The target is a sigma factor-like helix-turn-helix DNA-binding protein from Bacillus.

Target sequence: MKLLLADYQKFVSRKRCGDYDAATILIDIHKAIELANLTDRQRQAIELVYFGELTQAEAGVRMGVGQDTISRHIDAAADKLTDIYYYWASHGEGYAIRGTY

Starting minibinder: SSLSAAAKRVIVRIMFLIYARALSFLESGGELDFDALEEIVERLAKGLSPPDQSRVRFVARFAFRRLRRFLERARARR

Backbone model:
């Protein structure tokens, strides 16, 4: 699988060029990452493992840390992201949320 | 949270699956196969407890509704 996060800038450019409604409705994960306040390490670990399709051991090599450190980053990031997505699912909401995640 | 760590990782996997499919559609177009997506969700959830499977399906159903709405709007704009 191709690394899809590398296409993020292309997607943002399309928003600026008038595809705004379609882009904002669908791209939940970028909004969730924004709201989750992930640390730089947590965001990097998620990107390497889920977008880059690296094992946690391989991500550890890339980031200069042990696999168990990557596992902790992934678990912390997953906790934050699922809280947001589960809240959205429970309340029928997406990006346009007044007073919610 | 009542969700197990395993269930949380499955939900994140589903979120990225949806994102990857949306980007693939924006890049090259075509039709999304929601039956195939549902099968993947069931496979990912299979090892979870029954309550966690239900919670995963609940989130996946929400995400699929949003993806379907995106495709409908994108087609209408062309």
């Amino acid at each position: 699988m191709k690394l899809l996060l590398a296409d993020y800038q292309k997607f943002v450019s399309r928003k600026r060029c008038g595809d705004y409604d379609a882009a904002t409705i669908l791209i939940d994960i970028h909004k969730a990452i924004e709201l989750a306040n992930l640390t730089d390490r947590q965001r990097q670990a998620i990107e390497l493992v889920y977008f880059g399709e690296l094992t946690q051991a391989e991500a550890g090599v890339r980031m200069g840390v042990g696999q168990d450190t990557i596992s902790r980053h992934i678990d912390a990031a997953a906790d934050k992201l699922t809280d947001i997505y589960y809240y959205w699912a429970s309340h029928g909401e997406g990006y346009a949320i007044r007073g919610t995640y | 949270s009542s969700l197990s760590a395993a269930a949380k990782r499955v939900i994140v996997r589903i979120m990225f699956l949806i994102y990857a499919r949306a980007l693939s559609f924006l890049e090259s177009g075509g039709e999304l196969d929601f039956d195939a997506l549902e099968e993947i969700v069931e496979r990912l959830a299979k090892g979870l407890s029954p309550p966690d499977q239900s919670r995963v399906r609940f989130v996946a159903r929400f995400a699929f509704r949003r993806l379907r709405r995106f495709l409908e709007r994108a087609r209408a704009r062309r």

All structures and outcomes here come from computational prediction, with nothing measured at the bench.

The first candidate, Y19→H/L23→E/E27→Y/R66→M, is predicted to destabilize the complex severely. In the starting binder, Y19 lies against target L4, I29 and F51 and hydrogen-bonds to H30, while binder L23 touches target F11. Binder E27 and R66 form salt bridges with target K10 and D28. The mutant cannot be placed reliably, so its contacts are unknown. Putting polar groups on a greasy surface while removing salt bridges is a plausible cause, but no single mutation can be blamed.

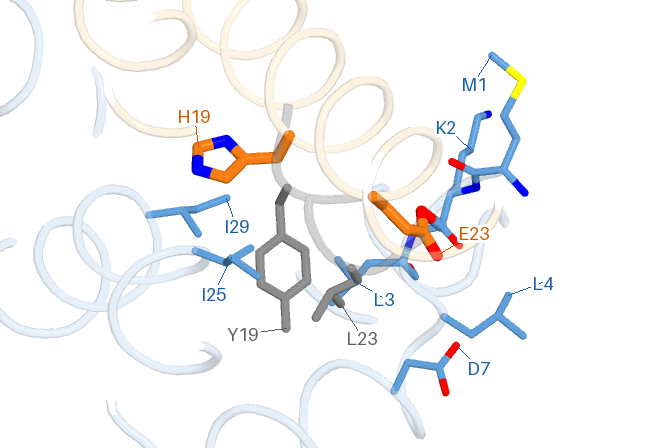
Y19→H and L23→E near target L4, D7, I25 and I29, with old side chains in gray, new ones in orange and target residues in blue. Each close-up shows one of several predicted models, with close polar atoms joined by dashes; the description keeps to bonds found in a majority of the models.

With A5→R/M15→I, again made on the starting design, predicted affinity is higher, and this becomes the current lead. Binder A5 has no consistent partner, whereas arginine reaches target D75 and forms a salt bridge. Further along helix 1, isoleucine keeps the methionine's contacts with target I29 and Y85 but gives up L81. Binder R9 also gains hydrogen bonding to target S71. The added charge pair may explain the gain, though the less flexible isoleucine could contribute.

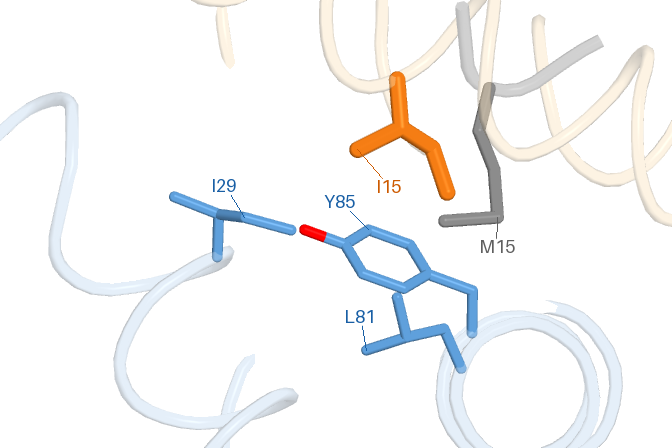
M15→I beside target I29, L81 and Y85.

F16→I/L17→K/F62→Y/R65→A lowers predicted affinity relative to the current lead. Binder F16 spans target I29, I46, Y50 and F51, and the smaller isoleucine reaches only Y50 and F51. Tyrosine at 62 stays against target W88 and A89 and hydrogen-bonds to the E93 backbone, but loses Y85. Binder positions 17 and 65 have no regular target contact before or after, so poorer packing at 16 or 62 is the likelier cause.

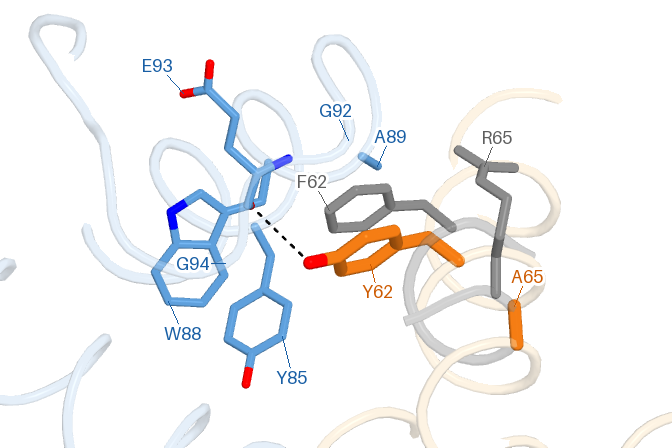
F62→Y and R65→A with target Y85, W88, A89 and E93.

Next, R9→Q/A22→P is predicted to destabilize the complex. Binder R9 hydrogen-bonds to target S71, rests on I74 and pairs with the charge of D75. Glutamine manages only a hydrogen bond to D75. Binder position 22 just grazes the target either way, but it lies within helix 1, where proline cannot donate the usual backbone hydrogen bond. The binder shifts on the target, which could reflect the lost arginine, a distorted helix or both.

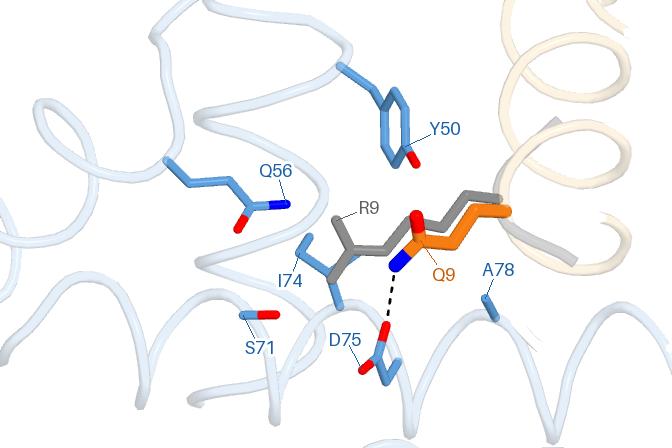
R9→Q near target S71, I74 and D75.

Predicted affinity is far lower for I11→E/E27→M. In the current lead, I11 sits against target T82, and binder E27 only brushes target R14. No dependable bound arrangement emerges for the mutant. Position 11 is the stronger suspect, since a carboxylate is costly to pull out of water and into a site that holds a hydrophobic side chain.

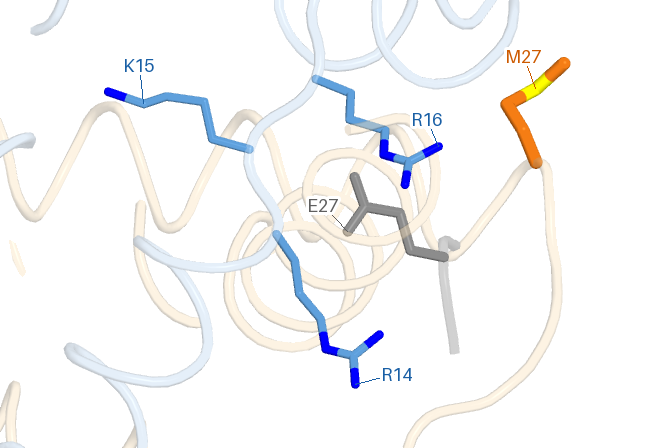
E27→M near target R14, K15 and R16, with the variant superimposed on the earlier design's pose.

L3→M/R77→L is predicted to stabilize the complex, and both mutations join the current lead. In the binder's N-terminal loop, L3 hardly reaches target T82, while methionine settles against target Y86. At the end of helix 3, position 77 trades a glancing contact with target D21 for equally faint ones with G18, D19 and A22. Binder L23 also picks up target D7. The flexible methionine meeting an aromatic ring is the most visible explanation, although it is not tested alone.

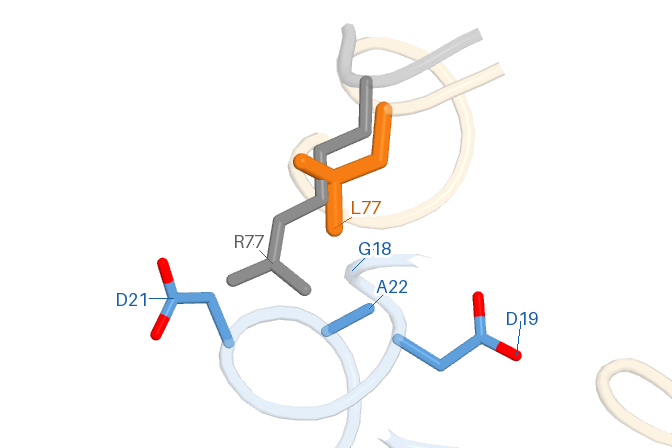
R77→L near target G18, D19, D21 and A22, with the old binder superimposed on the new pose.

For R9→V/F58→L, predicted affinity drops sharply. Valine touches target Y50 but abandons the arginine's whole network with S71, I74 and D75. On helix 3, leucine keeps target Y86 and A89 but falls short of S90, which the phenylalanine reaches. Together with the earlier glutamine, this suggests that position 9 benefits from arginine's length and charge, though both candidates carry a second mutation.

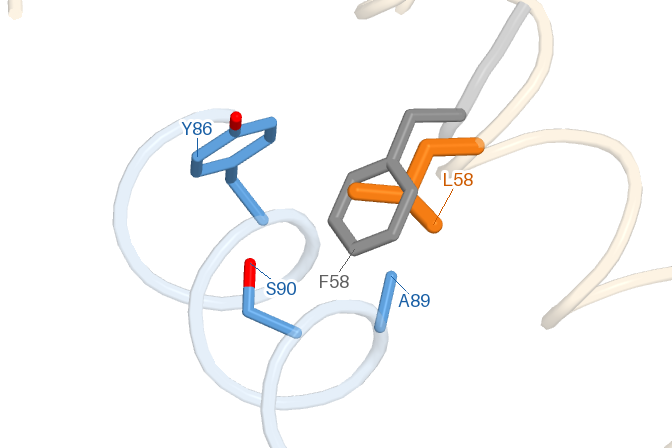
F58→L against target Y86, A89 and S90.

The candidate R13→D/A20→R/R55→K/A63→L has higher predicted affinity and takes over as the current lead. Binder A20 makes no lasting contact, but arginine there forms a salt bridge with target E53 and a hydrogen bond to the Y50 backbone. Aspartate at 13 hydrogen-bonds to target Y50, where arginine simply leaned on it. Lysine at 55 keeps target Y86, and leucine at 63 meets target Y85 as binder F62 lets go of it. Engaging another acidic residue looks useful, but the credit belongs to the set.

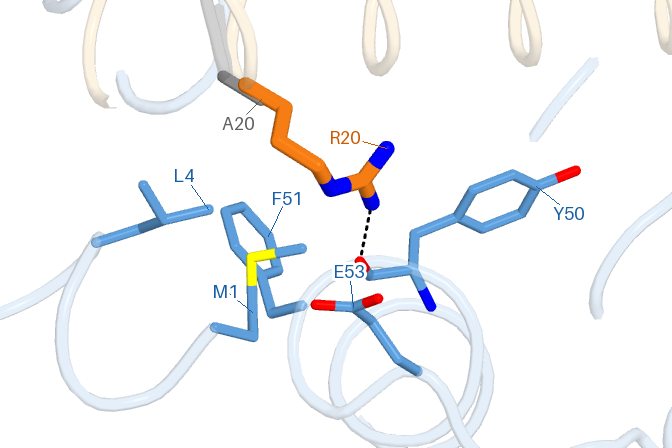
A20→R with target Y50, F51 and E53.

R5→Q/E27→D/F58→R/F70→W is predicted to destabilize the complex. Glutamine stays on target D75 and hydrogen-bonds to its backbone, but cannot form the salt bridge. Arginine at 58 loses target S90, and tryptophan at 70 keeps target A22 while losing I25. Aspartate at 27 does gain a salt bridge with target K10, apparently too little to offset the losses.

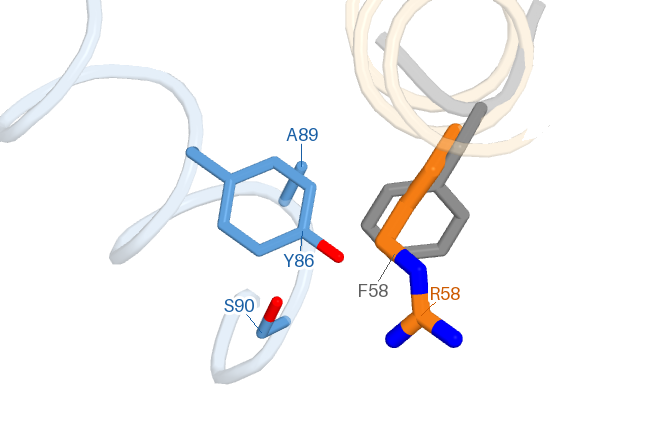
F58→R beside target Y86, A89 and S90.

I11→K/D13→E gives much lower predicted affinity. The current lead has I11 against target T82 and D13 hydrogen-bonded to target Y50, and the mutant's placement is too uncertain to say what replaces them. Charges of both signs at position 11 have now accompanied this result. That points to a need for a nonpolar side chain, though the longer acid at 13 may also matter.

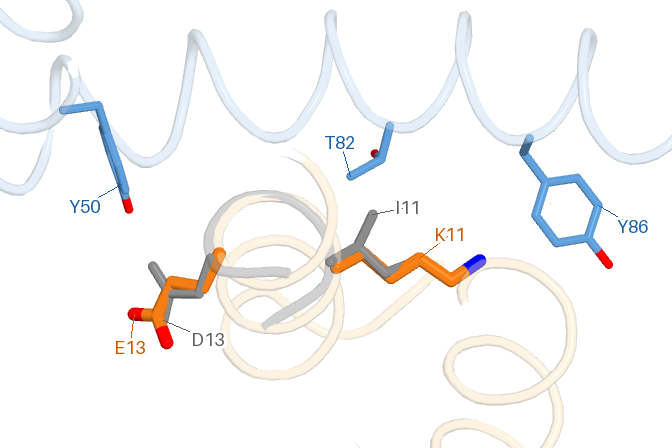
I11→K and D13→E near target Y50, T82 and Y86, with the variant overlaid on the earlier design's pose.

With D13→Y/I18→G/F58→T/R66→H, the predicted destabilization is large. Tyrosine at 13 loses the hydrogen bond to target Y50, glycine at 18 all but loses target I25, and threonine at 58 holds only target Y86. Histidine at 66 touches target D21 and T24 without the arginine's hydrogen bond to T24 or salt bridge to D28. Glycine may loosen helix 1 as well, so the damage probably has several sources.

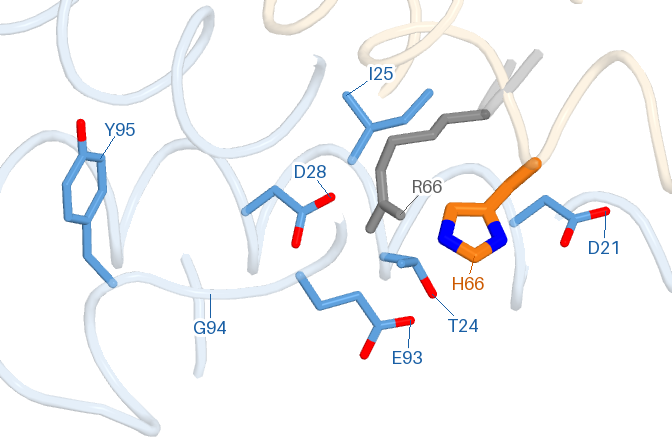
R66→H among target D21, T24, I25 and D28.

E27→H/K55→D leaves predicted affinity essentially unchanged, and the current lead stays. Binder E27 has no steady partner at this stage, and histidine adds a contact with target M1. Aspartate at 55 remains against target Y86 and adds a hydrogen bond to it. Unless the two effects cancel, neither position seems to depend on its original charge.

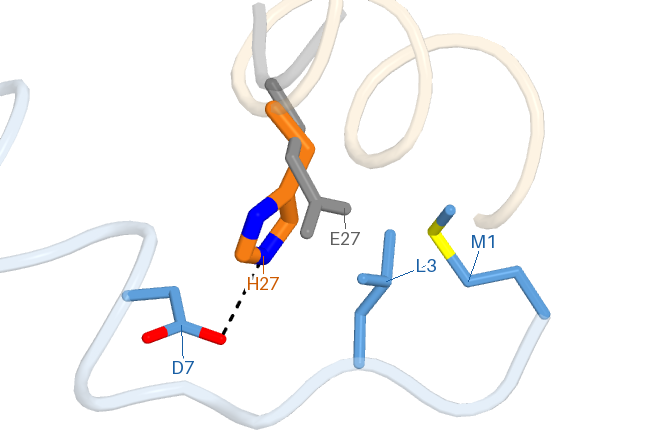
E27→H near target M1, L3 and D7.

Predicted affinity is lower with M3→Y/V59→F. Locally, both look like gains: tyrosine rests on target Y86, which M3 by now only skims, and phenylalanine adds target Y85 to the valine's contact with Y86. However, binder K55 loses target Y86, binder F58 loses target S90, and binder K8 loses target A78. The extra rings may be crowding their neighbors off the surface.

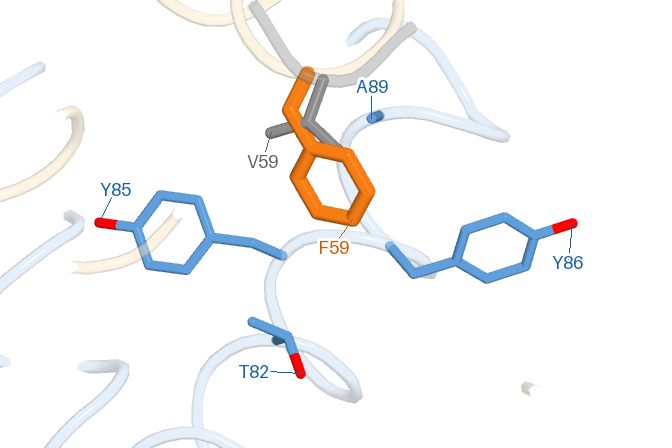
V59→F with target T82, Y85, Y86 and A89.

R5→N/Y19→V/R20→Y/V59→F is predicted to destabilize the complex. Replacing the arginines removes the salt bridges to target D75 and E53. Valine at 19 keeps target I29 but loses the target's L26 and F51, along with the hydrogen bond to H30. As in the previous candidate with F59, binder K55 and F58 lose target Y86 and S90 respectively, which supports the crowding interpretation.

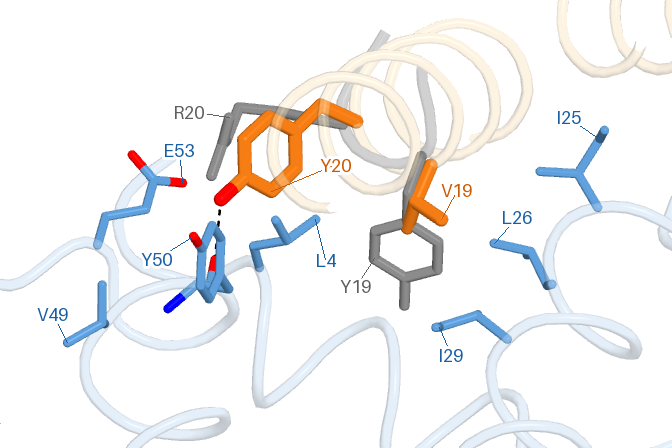
Y19→V and R20→Y near target L26, I29, Y50 and E53.

M3→L/L23→W/F58→W/L63→Y comes out with far lower predicted affinity. The mutated residues' own contacts do not explain this. Leucine at 3 meets target Y86, tryptophan at 23 keeps target L26 and adds D7, and tryptophan at 58 retains the phenylalanine's partners. Tyrosine at 63 even adds hydrogen bonds to the backbone of target Y85 and A89. Excess bulk may be acting indirectly, since binder I15, K55 and F62 lose target I29, Y86 and W88 respectively.

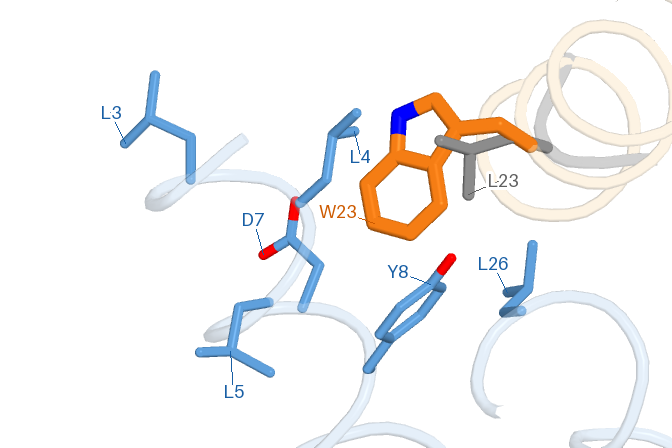
L23→W beside target L4, D7, Y8 and L26.

K8→L/K55→Y is predicted to destabilize the complex strongly. Binder K8 lays its chain along target A78, D79 and T82 and forms a salt bridge with D79. Leucine preserves some of that packing but loses A78 and the charge pair. Tyrosine at 55 keeps target Y86 and adds T82. The missing salt bridge is a likely cause, though another large ring near target Y86 could also hurt.

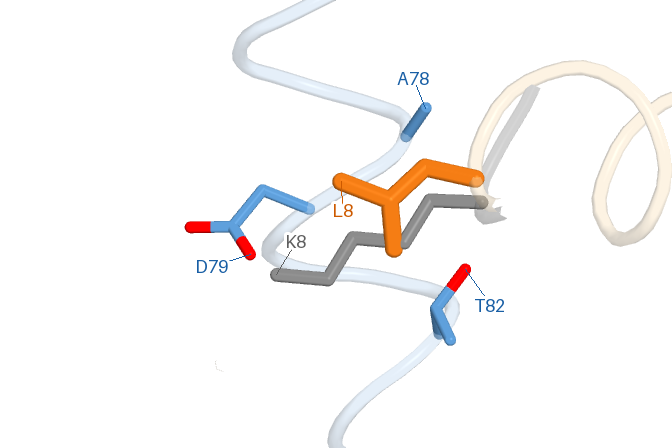
K8→L against target A78, D79 and T82.

The best design overall carries A5→R/M15→I, L3→M/R77→L and R13→D/A20→R/R55→K/A63→L. Its predicted affinity is far higher than that of the starting binder, and its interface is modelled with confidence.

Final sequence: SSMSRAAKRVIVDIIFLIYRRALSFLESGGELDFDALEEIVERLAKGLSPPDQSKVRFVARFLFRRLRRFLERARALR

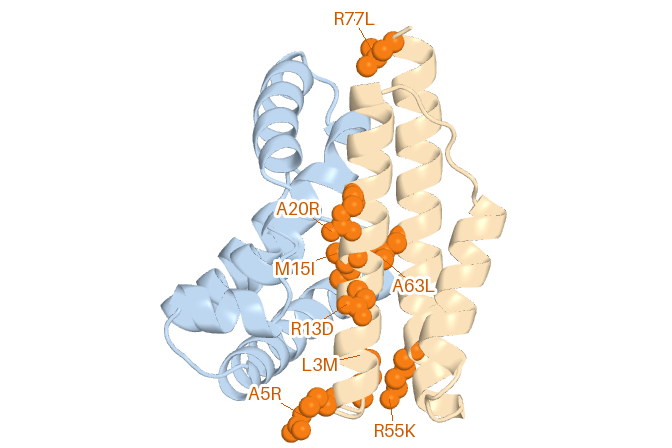
The whole final complex, with the target in pale blue, the binder in pale orange and side chains that differ from the start as orange spheres.

The predictions favor a binder with a hydrophobic center and long, positively charged side chains facing the target's acids. On helix 1, binder R5 and R9 pair with target D75, K8 with target D79, and R20 with target E53. On helix 3, binder R66 pairs with target D28, and R69 and R73 with target D21.

In the center, the favored binder has medium-sized aliphatic residues at 11, 12, 15, 18, 59 and 63, covering target I25, I29, A78, T82, Y85 and Y86. Binder F16 and Y19 supply rings for the patch around target I29 and F51, with the tyrosine also hydrogen-bonding to target H30. Binder F58 and F62 do similar packing around target Y86, W88 and A89, and binder F70 covers target A22 and I25. Binder positions 27 and 55 appear more relaxed about charge.

Because every candidate combines mutations, the cautions for single positions are inferences. The predictions disfavor a charge at binder position 11, neutral replacements for the salt-bridging residues at 5, 8, 9, 20 and 66, smaller side chains at 16 and 19, replacing F58, and proline or glycine within helix 1. They also argue against piling extra aromatic bulk around target Y85 and Y86, where new contacts tend to come at the expense of existing ones.